# Minibinder designs against a Tsukamurella DUF304 domain-containing protein

Target sequence: MSDLSWPAARIVGRTAIRGYLELGDSHLRFRPAGLAAKMQGAPFAVQLRHLAGAGVVETTGLLRRGKHRLCVTLGDASEQVFDVSRPDEVAAAIRERIPGGAA

Starting binder sequence: NNLSDDERFNRMLMAMLEEILNEVYEEMKRQGASPEEIRRLLYEAYEAFKKYYQLGVDLEPLKRLFEEFVKERV

Modelled complex:
């Protein structure tokens, strides 16, 4: 009932893969929109208890500067990066649901 | 329903994998791919899926799902 969903692009290497970022009560997942992306491992899912945090990073695109993206950090220090609208609001929504709160 | 967070997460992963396998299978059948090519592509999709879903997850149900899918369809 409280699931949230945002159009998003998952950034994998130099590739931006369109899909939807979905936030449930205990998980965060990315569902790519295309079959080719699904076959290449673009789906992503993690339990919120395994997240260390969520925030906004400024990254440089290939020919552009100052792009603000959502960055989700896992407990093993790995990062997942997404293009979303209003990445600060999405990060806050994710942080609110992390058990014990994000540091 | 009193399922743990881990059990709900595993069920979600199983559903995601099954959806991917179905989509790959149906599209490749439509394209006339050989059984050997279909098996290879399903295996590659399964391995790619498994790479990103291993955090705190019992992988045996995913393996069984994959093996049964291939056995029944290919």
């Amino acid at each position: 009932m409280s699931d949230l969903s945002w159009p998003a692009a998952r950034i994998v290497g130099r590739t931006a893969i369109r899909g939807y970022l979905e936030l449930g009560d205990s998980h965060l997942r990315f569902r790519p929109a295309g079959l080719a992306a699904k076959m290449q491992g673009a789906p992503f899912a993690v339990q919120l208890r395994h997240l260390a945090g969520a925030g906004v990073v400024e990254t440089t695109g290939l020919l552009r500067r100052g792009k603000h993206r959502l960055c989700v950090t896992l407990g093993d220090a790995s990062e997942q990066v997404f293009d979303v609208s209003r990445p600060d609001e999405v990060a806050a929504a994710i942080r609110e649901r992390i058990p014990g709160g994000a540091a | 329903n009193n399922l743990s967070d881990d059990e709900r997460f595993n069920r979600m992963l199983m559903a995601m994998l099954e959806e991917i396998l179905n989509e790959v299978y149906e599209e490749m059948k439509r394209q006339g791919a050989s059984p050997e090519e279909i098996r290879r592509l399903l295996y590659e999709a399964y391995e790619a899926f498994k790479k990103y879903y291993q955090l705190g997850v019992d992988l045996e149900p995913l393996k069984r799902l994959f093996e049964e899918f291939v056995k029944e369809r290919v």

All structures here are computer models of target and binder, and every binding outcome is a prediction drawn from them, not a measurement.

## D5N, F9L, L41V

In the binder's first helix, Asp5 rests on target Ser26, and Phe9 covers target His27, Ala45, Val46 and Gln47. Leu41, in the second helix, touches target Met39.

Predicted binding is much weaker than for the starting design. The model cannot place this binder reliably, so its contacts are unknown. Shrinking two hydrophobic side chains may remove too much packing.

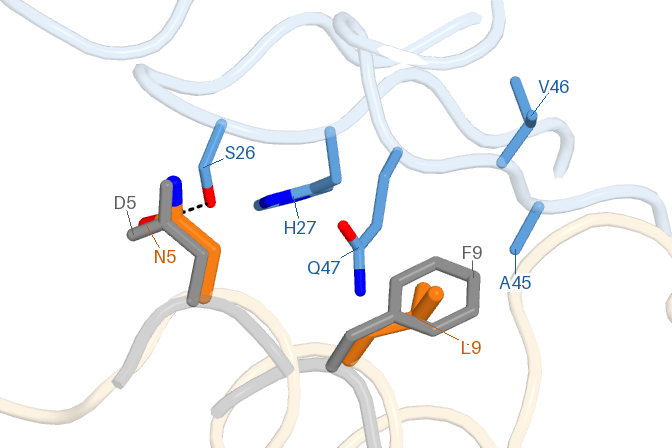
F9L and D5N near target Ser26, His27 and Ala45 to Gln47, with old side chains in gray, new ones in orange and target residues in blue. These views use one predicted model apiece and draw its polar contacts as dashes; the text follows the consensus of the predictions, so the two can differ.

## D6L, I20E, A48N

Binder Asp6 hydrogen-bonds to target Gln47 and forms a salt bridge with Arg49. Ile20 lies against target Lys38, while Ala48, in the second helix, only grazes target Met39, Gln40 and Gly41.

The design comes out far behind in the prediction, with no dependable binding position. Leucine cannot make aspartate's polar bonds, and glutamate puts charge at a packing site, so either could be responsible.

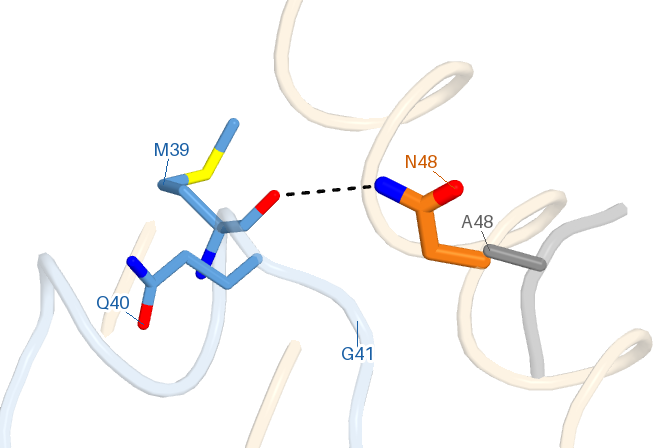
A48N beside target Met39, Gln40 and Gly41.

## F9K, I20M, L41F

These changes replace the binder's Phe9, on the target patch around Ala45, Ile20, on target Lys38, and Leu41, on target Met39.

Computed binding goes down sharply, and the binder's placement is again uncertain. Trading a broad ring for a flexible, charged lysine is a plausible cause, though the other changes may contribute.

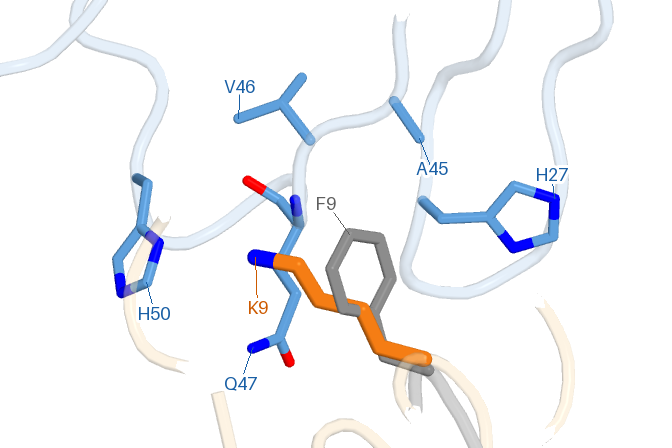
F9K, with the variant laid onto the earlier design's pose, near target His27, Ala45 to Gln47 and His50.

## D5M, E19I, L55M

Binder Asp5 touches target Ser26, and Glu19 forms salt bridges with target Arg31 and Lys38. Leu55, in the loop after the second helix, contacts target Leu74.

Together the changes are predicted to be very damaging. Met5 stays on Ser26, and Met55 shifts to target His50, bonding to it through the binder's backbone. Ile19 has no stable partner, and binder Met16 leaves target Arg29. The lost salt bridges probably matter most. The starting design remains the best so far.

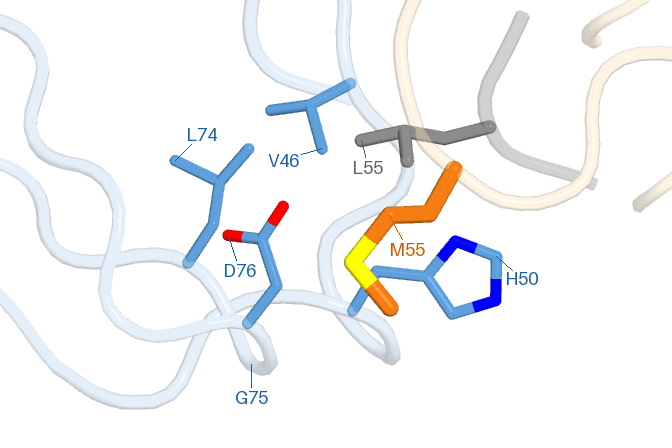
L55M among target Val46, His50 and Leu74 to Asp76.

## A48N, Y52G, Y53F

Binder Ala48 skims target Met39 to Gly41, and Tyr52, ending the second helix, lightly brushes target Arg10, Gly41, Pro43 and Ala45. In the loop, Tyr53 sits on target Phe44 and Ala45.

This design is superior by the score, and all three changes are carried forward. Asn48 hydrogen-bonds to the backbone of target Met39 and lies against Gln40. Gly52 makes a backbone-to-backbone hydrogen bond with target Ala45, which Phe53 still touches. Removing the bulky Tyr52 may let the chain approach the target strand. A48N also appeared in a much poorer design, showing how one change can be masked by its companions.

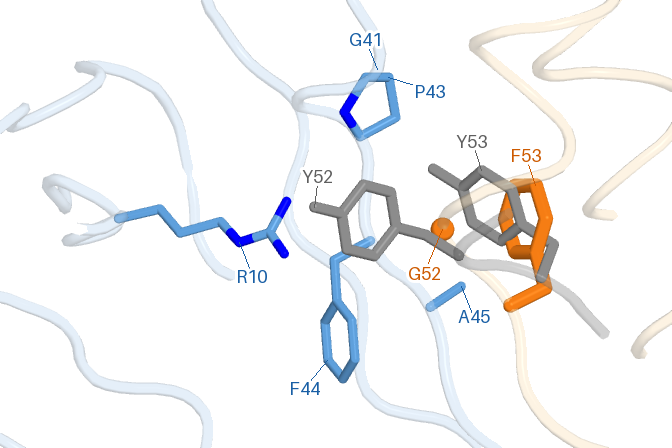
Y53F and Y52G near target Arg10, Gly41 and Pro43 to Ala45.

## N2V, F53M, G56P

Binder Phe53 contacts target Ala45. Asn2, near the start of the chain, and Gly56, in the loop, have no lasting target contact.

Predicted binding is stronger, making this the best design so far. Met53 spreads over target Pro43, Phe44 and Ala45, although binder Gly52 loses its backbone bond. Val2 and Pro56 make no stable contact. Flexible methionine may follow this surface better than a ring, and proline may stiffen the loop.

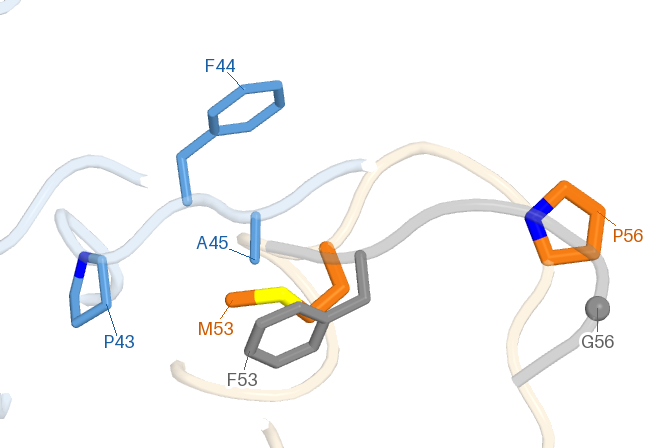
F53M and G56P beside target Pro43, Phe44 and Ala45.

## R8K, M28K, L55P

In the binder's first helix, Arg8 scarcely reaches target Asp25 and Ser26, and Met28 has no regular partner. Leu55 rests on target Leu74.

The combination comes out ahead in the prediction and is kept. Neither lysine holds a target contact, and Pro55 only brushes target His50. However, binder Gly52 regains its backbone bond with target Ala45, and binder Gln54 now packs against that residue. The benefit may be indirect, with proline shaping the loop so that its neighbors fit.

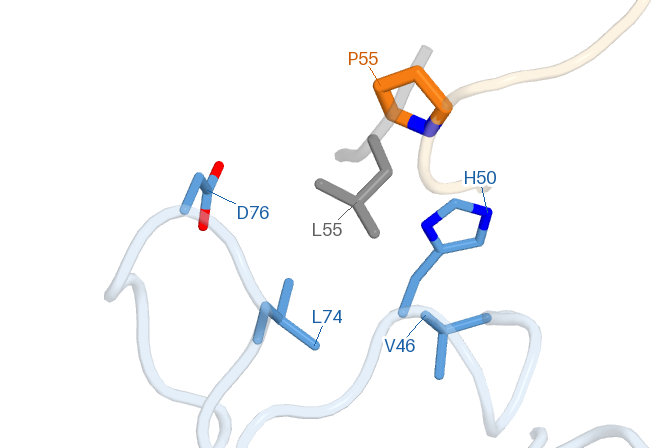
L55P near target Val46, His50, Leu74 and Asp76.

## M53V, Q54E, P56R

In the binder loop, Met53 covers target Pro43 to Ala45. Gln54 touches target Phe44, Ala45, Val46 and Leu74 and shares a backbone hydrogen bond with Ala45. Pro56 now lies against target His50.

The result is inferior by the score. Val53 hardly reaches Ala45. Glu54 keeps Val46 and gains a hydrogen bond to His50, but loses its other contacts, while Arg56 stays on His50. The new bond apparently cannot repay the loosened hold on the target strand.

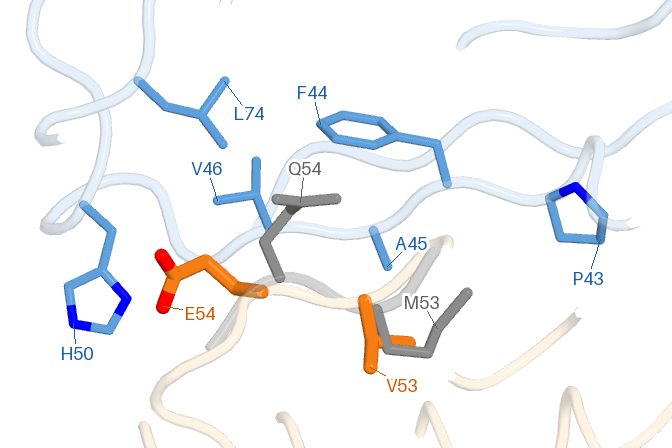
Q54E and M53V with target Pro43 to Val46, His50 and Leu74.

## D5E, N48S, P61S

Binder Asp5 touches target Ser26, and Asn48 bonds to the backbone of target Met39 while contacting Gln40. Pro61, in the third helix, has no steady partner.

The changes are predicted to be tolerated, with no clear gain, and are not carried forward. Glu5 reaches target Arg49 for a salt bridge, Ser48 reproduces the asparagine's contacts, and Ser61 stays unengaged. Either small hydrogen-bond donor seems to suit position 48.

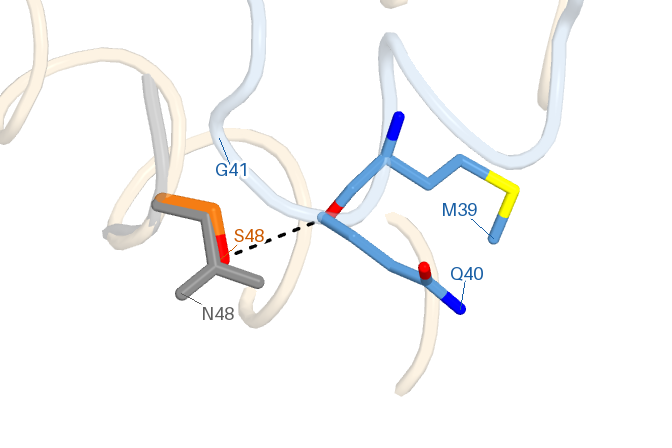
N48S beside target Met39, Gln40 and Gly41.

## D5E, F9Y, M14R

Binder Asp5 sits on target Ser26, and Phe9 on target His27 and Ala45 to Gln47. Met14, also in the first helix, has no consistent target contact.

Computed binding goes up, and this becomes the best design so far. Tyr9 gives up His27 but keeps the other packing and hydrogen-bonds to the backbone of target Ala45. Glu5 pairs with target Arg49, and Arg14 finds no partner. Binder Glu23 adds packing on target Lys38, and Pro55 gains a backbone bond to target His50 as Pro56 withdraws. Since the previous design carried D5E without a gain, the tyrosine hydroxyl is the likeliest contributor, though it is not tested alone.

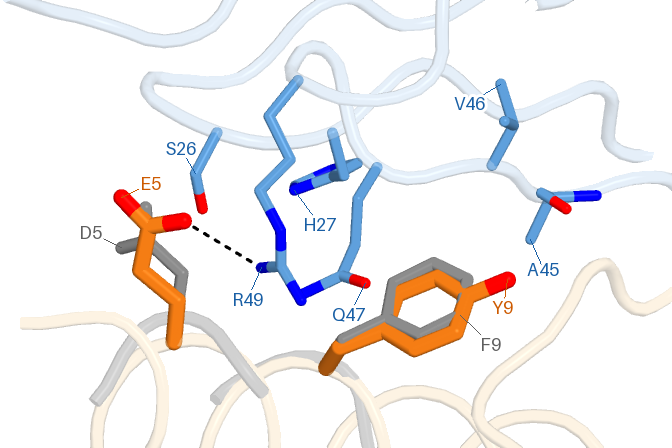
F9Y and D5E with target Ser26, His27, Ala45 to Gln47 and Arg49.

## E19D, I20Y, P55S

Binder Glu19 pairs with target Arg31, Ile20 leans on target Lys38, and the backbone of Pro55 bonds to target His50.

Predicted binding is weaker. Asp19 loses the salt bridge, probably because it is too short. Tyr20 bonds to the backbone of Lys38, and Ser55 to His50 and the backbone of target Gln47. Yet binder Leu41, Asn48 and Met53 lose packing on target Met39, Gln40 and Pro43, respectively. These losses seem to outweigh the added hydrogen bonds.

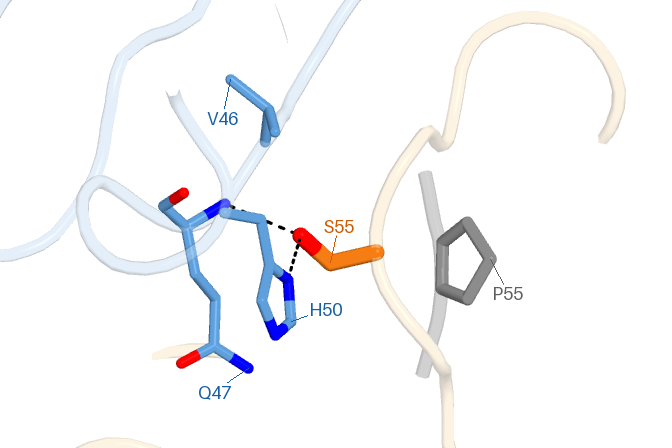
P55S near target Val46, Gln47 and His50.

## Y9F, M12F, N48V

Binder Tyr9 and Asn48 hydrogen-bond to the target backbone at Ala45 and Met39, respectively. Met12, in the first helix, lies across target His27 and Arg29.

This design is far inferior by the score. Phe9 and Val48 still pack but cannot make those bonds, and Phe12 keeps the methionine's partners. Binder Met53 also slips off target Pro43 and Phe44. Hydrophobic contact appears a poor substitute for bonds to the target backbone.

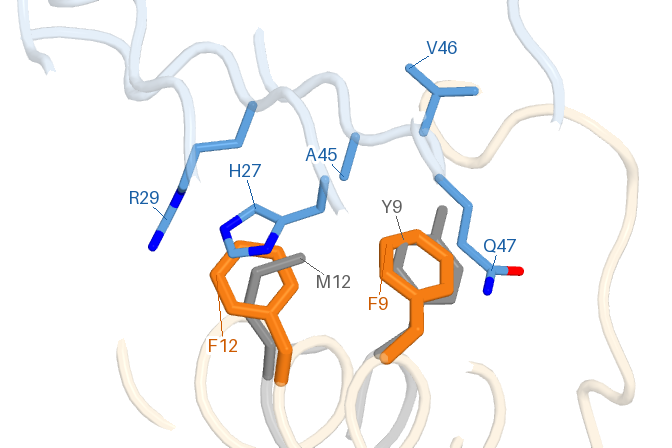
Y9F and M12F with target His27, Arg29 and Ala45 to Gln47.

## E23Y, E27K, P56Q

Late in the binder's first helix, Glu23 forms a salt bridge with target Lys38, and Glu27 rests on target Leu35. Pro56 just grazes target Gln47 and His50.

Computed binding goes down steeply. Tyr23 lies on target Gly34, Leu35 and Lys38 without a salt bridge, Lys27 barely meets Leu35, and Gln56 has no stable contact. Binder Gln54 and Pro55 lose contacts too. Removing two acids near Lys38 probably hurts, as may a looser loop.

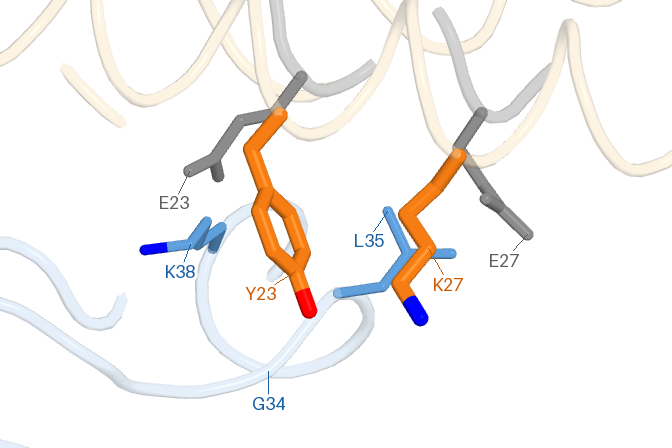
E23Y and E27K beside target Gly34, Leu35 and Lys38.

## M12A, L13N, L41W

Binder Met12 spans target His27 and Arg29, Leu13 lightly touches target Ala45, and Leu41 contacts target Met39.

The variant comes out well behind in the prediction. Ala12 keeps His27 but meets Arg29 through a backbone hydrogen bond instead of packing. Asn13 and Trp41 keep their predecessors' partners, while binder Pro55 loses its bond to target His50. These shifts do not fully explain so large a drop, and disturbed packing within the binder may contribute.

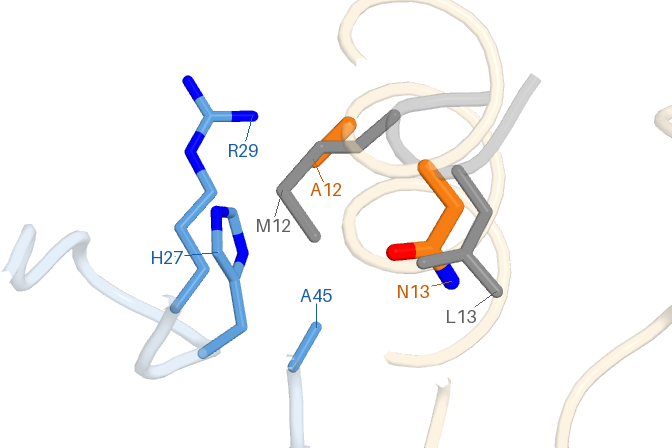
M12A and L13N near target His27, Arg29 and Ala45.

## L41K, F49L, Q54R

In the binder's second helix, Leu41 touches target Met39 and Phe49 skims target Pro43. Gln54 lies along target Phe44 to Val46 and Leu74, with a backbone bond to Ala45.

The set is predicted to be highly damaging. Lys41 and Leu49 keep the same partners. Arg54 adds a backbone bond with target Gln47 but stops packing on Phe44 and Ala45, and binder Met53 loses its whole patch. Displacement of the loop is a likely cause, and charge beside Met39 may add to it.

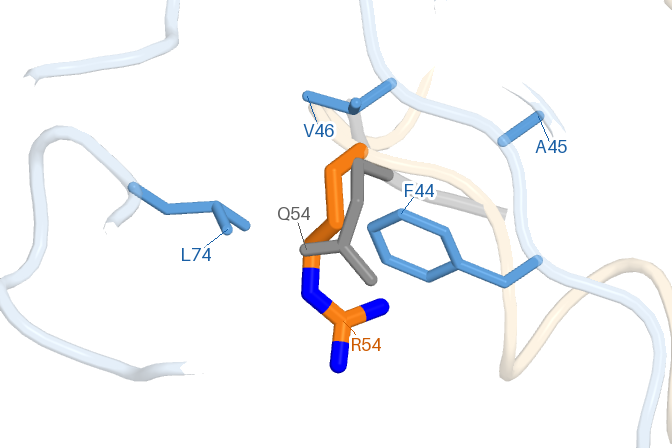
Q54R with target Phe44 to Val46 and Leu74.

## M12A, M16L, E27M

Along the binder's first helix, Met12 contacts target His27 and Arg29, Met16 contacts Arg29, and Glu27 contacts target Leu35.

Predicted binding is far weaker. Ala12 again trades packing on Arg29 for a backbone bond, and binder Pro55 again releases target His50. Leu16 touches Arg29 and Arg31, and Met27 stays on Leu35. Both designs with M12A fare badly, which suggests that methionine's length matters without proving it.

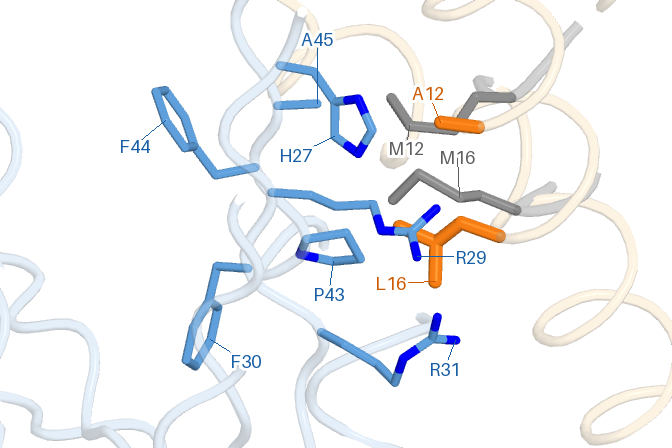
M16L and M12A with target His27, Arg29 to Arg31 and Pro43 to Ala45.

## E5Q, I20V, M53D

Binder Glu5 pairs with target Arg49, Ile20 rests on target Lys38, and Met53 covers target Pro43 to Ala45.

The design falls far behind in the prediction. Gln5 exchanges the salt bridge for contact with target Ser26, and Val20 stays on Lys38. Asp53 leaves its patch to pair with target Arg10, while binder Gly52 loses its bond and Gln54 its packing at target Ala45. A charge at position 53 seems to pull the loop from its nonpolar seat.

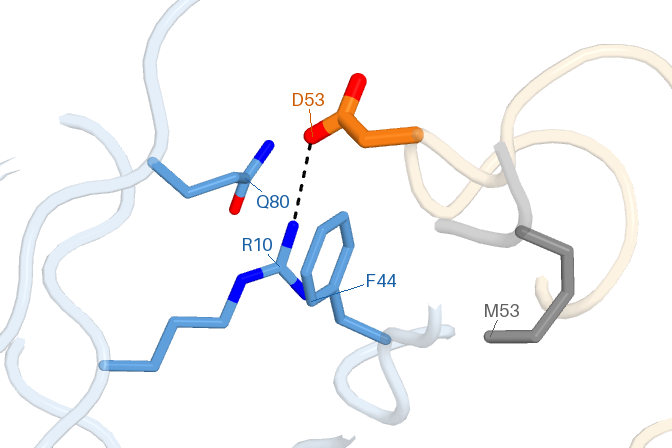
M53D, with the old binder laid onto the new pose, near target Arg10, Phe44 and Gln80.

## V2G, E5Y, M12L

Binder Val2 only brushes target Arg49, with which Glu5 forms a salt bridge. Met12 lies on target His27 and Arg29.

Computed binding goes down. Gly2 has no lasting contact, and Tyr5 spreads over target Ser26, Gln47, Arg49 and Pro99 without the salt bridge. Leu12 reaches only His27, and binder Pro55 loses its bond to target His50. The tyrosine's wider packing apparently does not offset these losses.

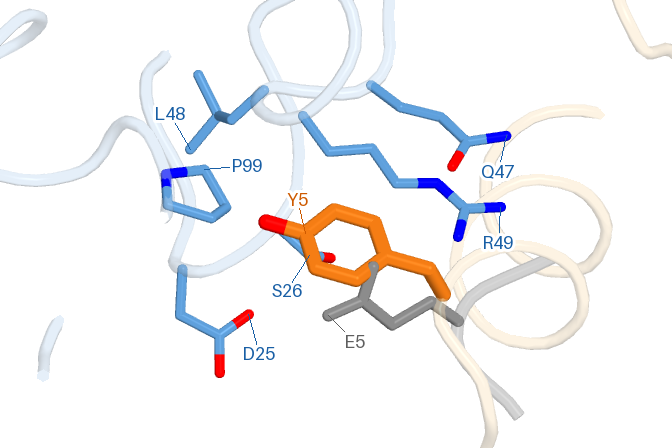
E5Y among target Asp25, Ser26, Gln47 to Arg49 and Pro99.

## The best design and what the target favors

The best design overall is the one produced by D5E, F9Y and M14R. It also carries N2V, R8K, M28K, A48N, Y52G, Y53M, L55P and G56P. Its interface is modeled with confidence, and it is far superior to the start by the score.

Final binder sequence: NVLSEDEKYNRMLRAMLEEILNEVYEEKKRQGASPEEIRRLLYEAYENFKKGMQPPVDLEPLKRLFEEFVKERV

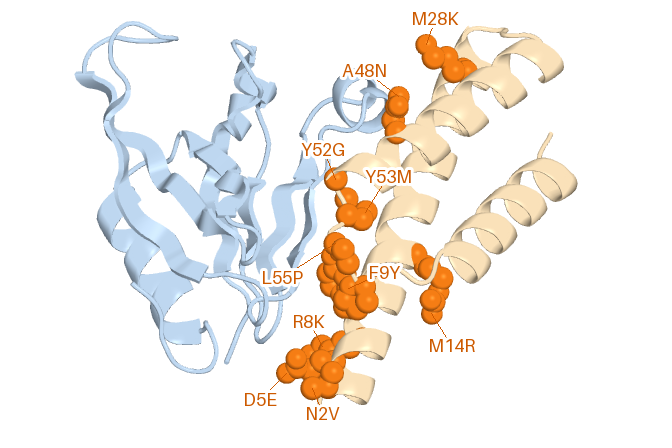
The whole final complex, with the target in pale blue, the binder in pale orange and side chains that differ from the start as orange spheres.

The predictions favor a binder that holds the target strand around Ala45 with both packing and hydrogen bonds to its backbone. Binder Tyr9 supplies both, helped by a compact Gly52, a long nonpolar Met53 and a neutral Gln54. Prolines at 55 and 56 probably steady that loop, and a small donor at 48, asparagine or serine, suits the backbone of target Met39.

Along the first helix, the models favor acids facing the target's basic residues: binder Glu5 and Asp6 at Arg49, Glu19 at Arg31 and Glu23 at Lys38. Binder Met12 and Met16 pack on target Arg29, Ile20 on Lys38, and Val24 and Leu41 on Met39.

Because changes are always tested in groups, the warnings are inferences. The predictions disfavor losing the ring at binder position 9, shortening or neutralizing Glu19, putting charge at 53 or 54, and replacing Met12, Ile20 or Leu41. New contacts tend not to help when they come at the cost of established ones.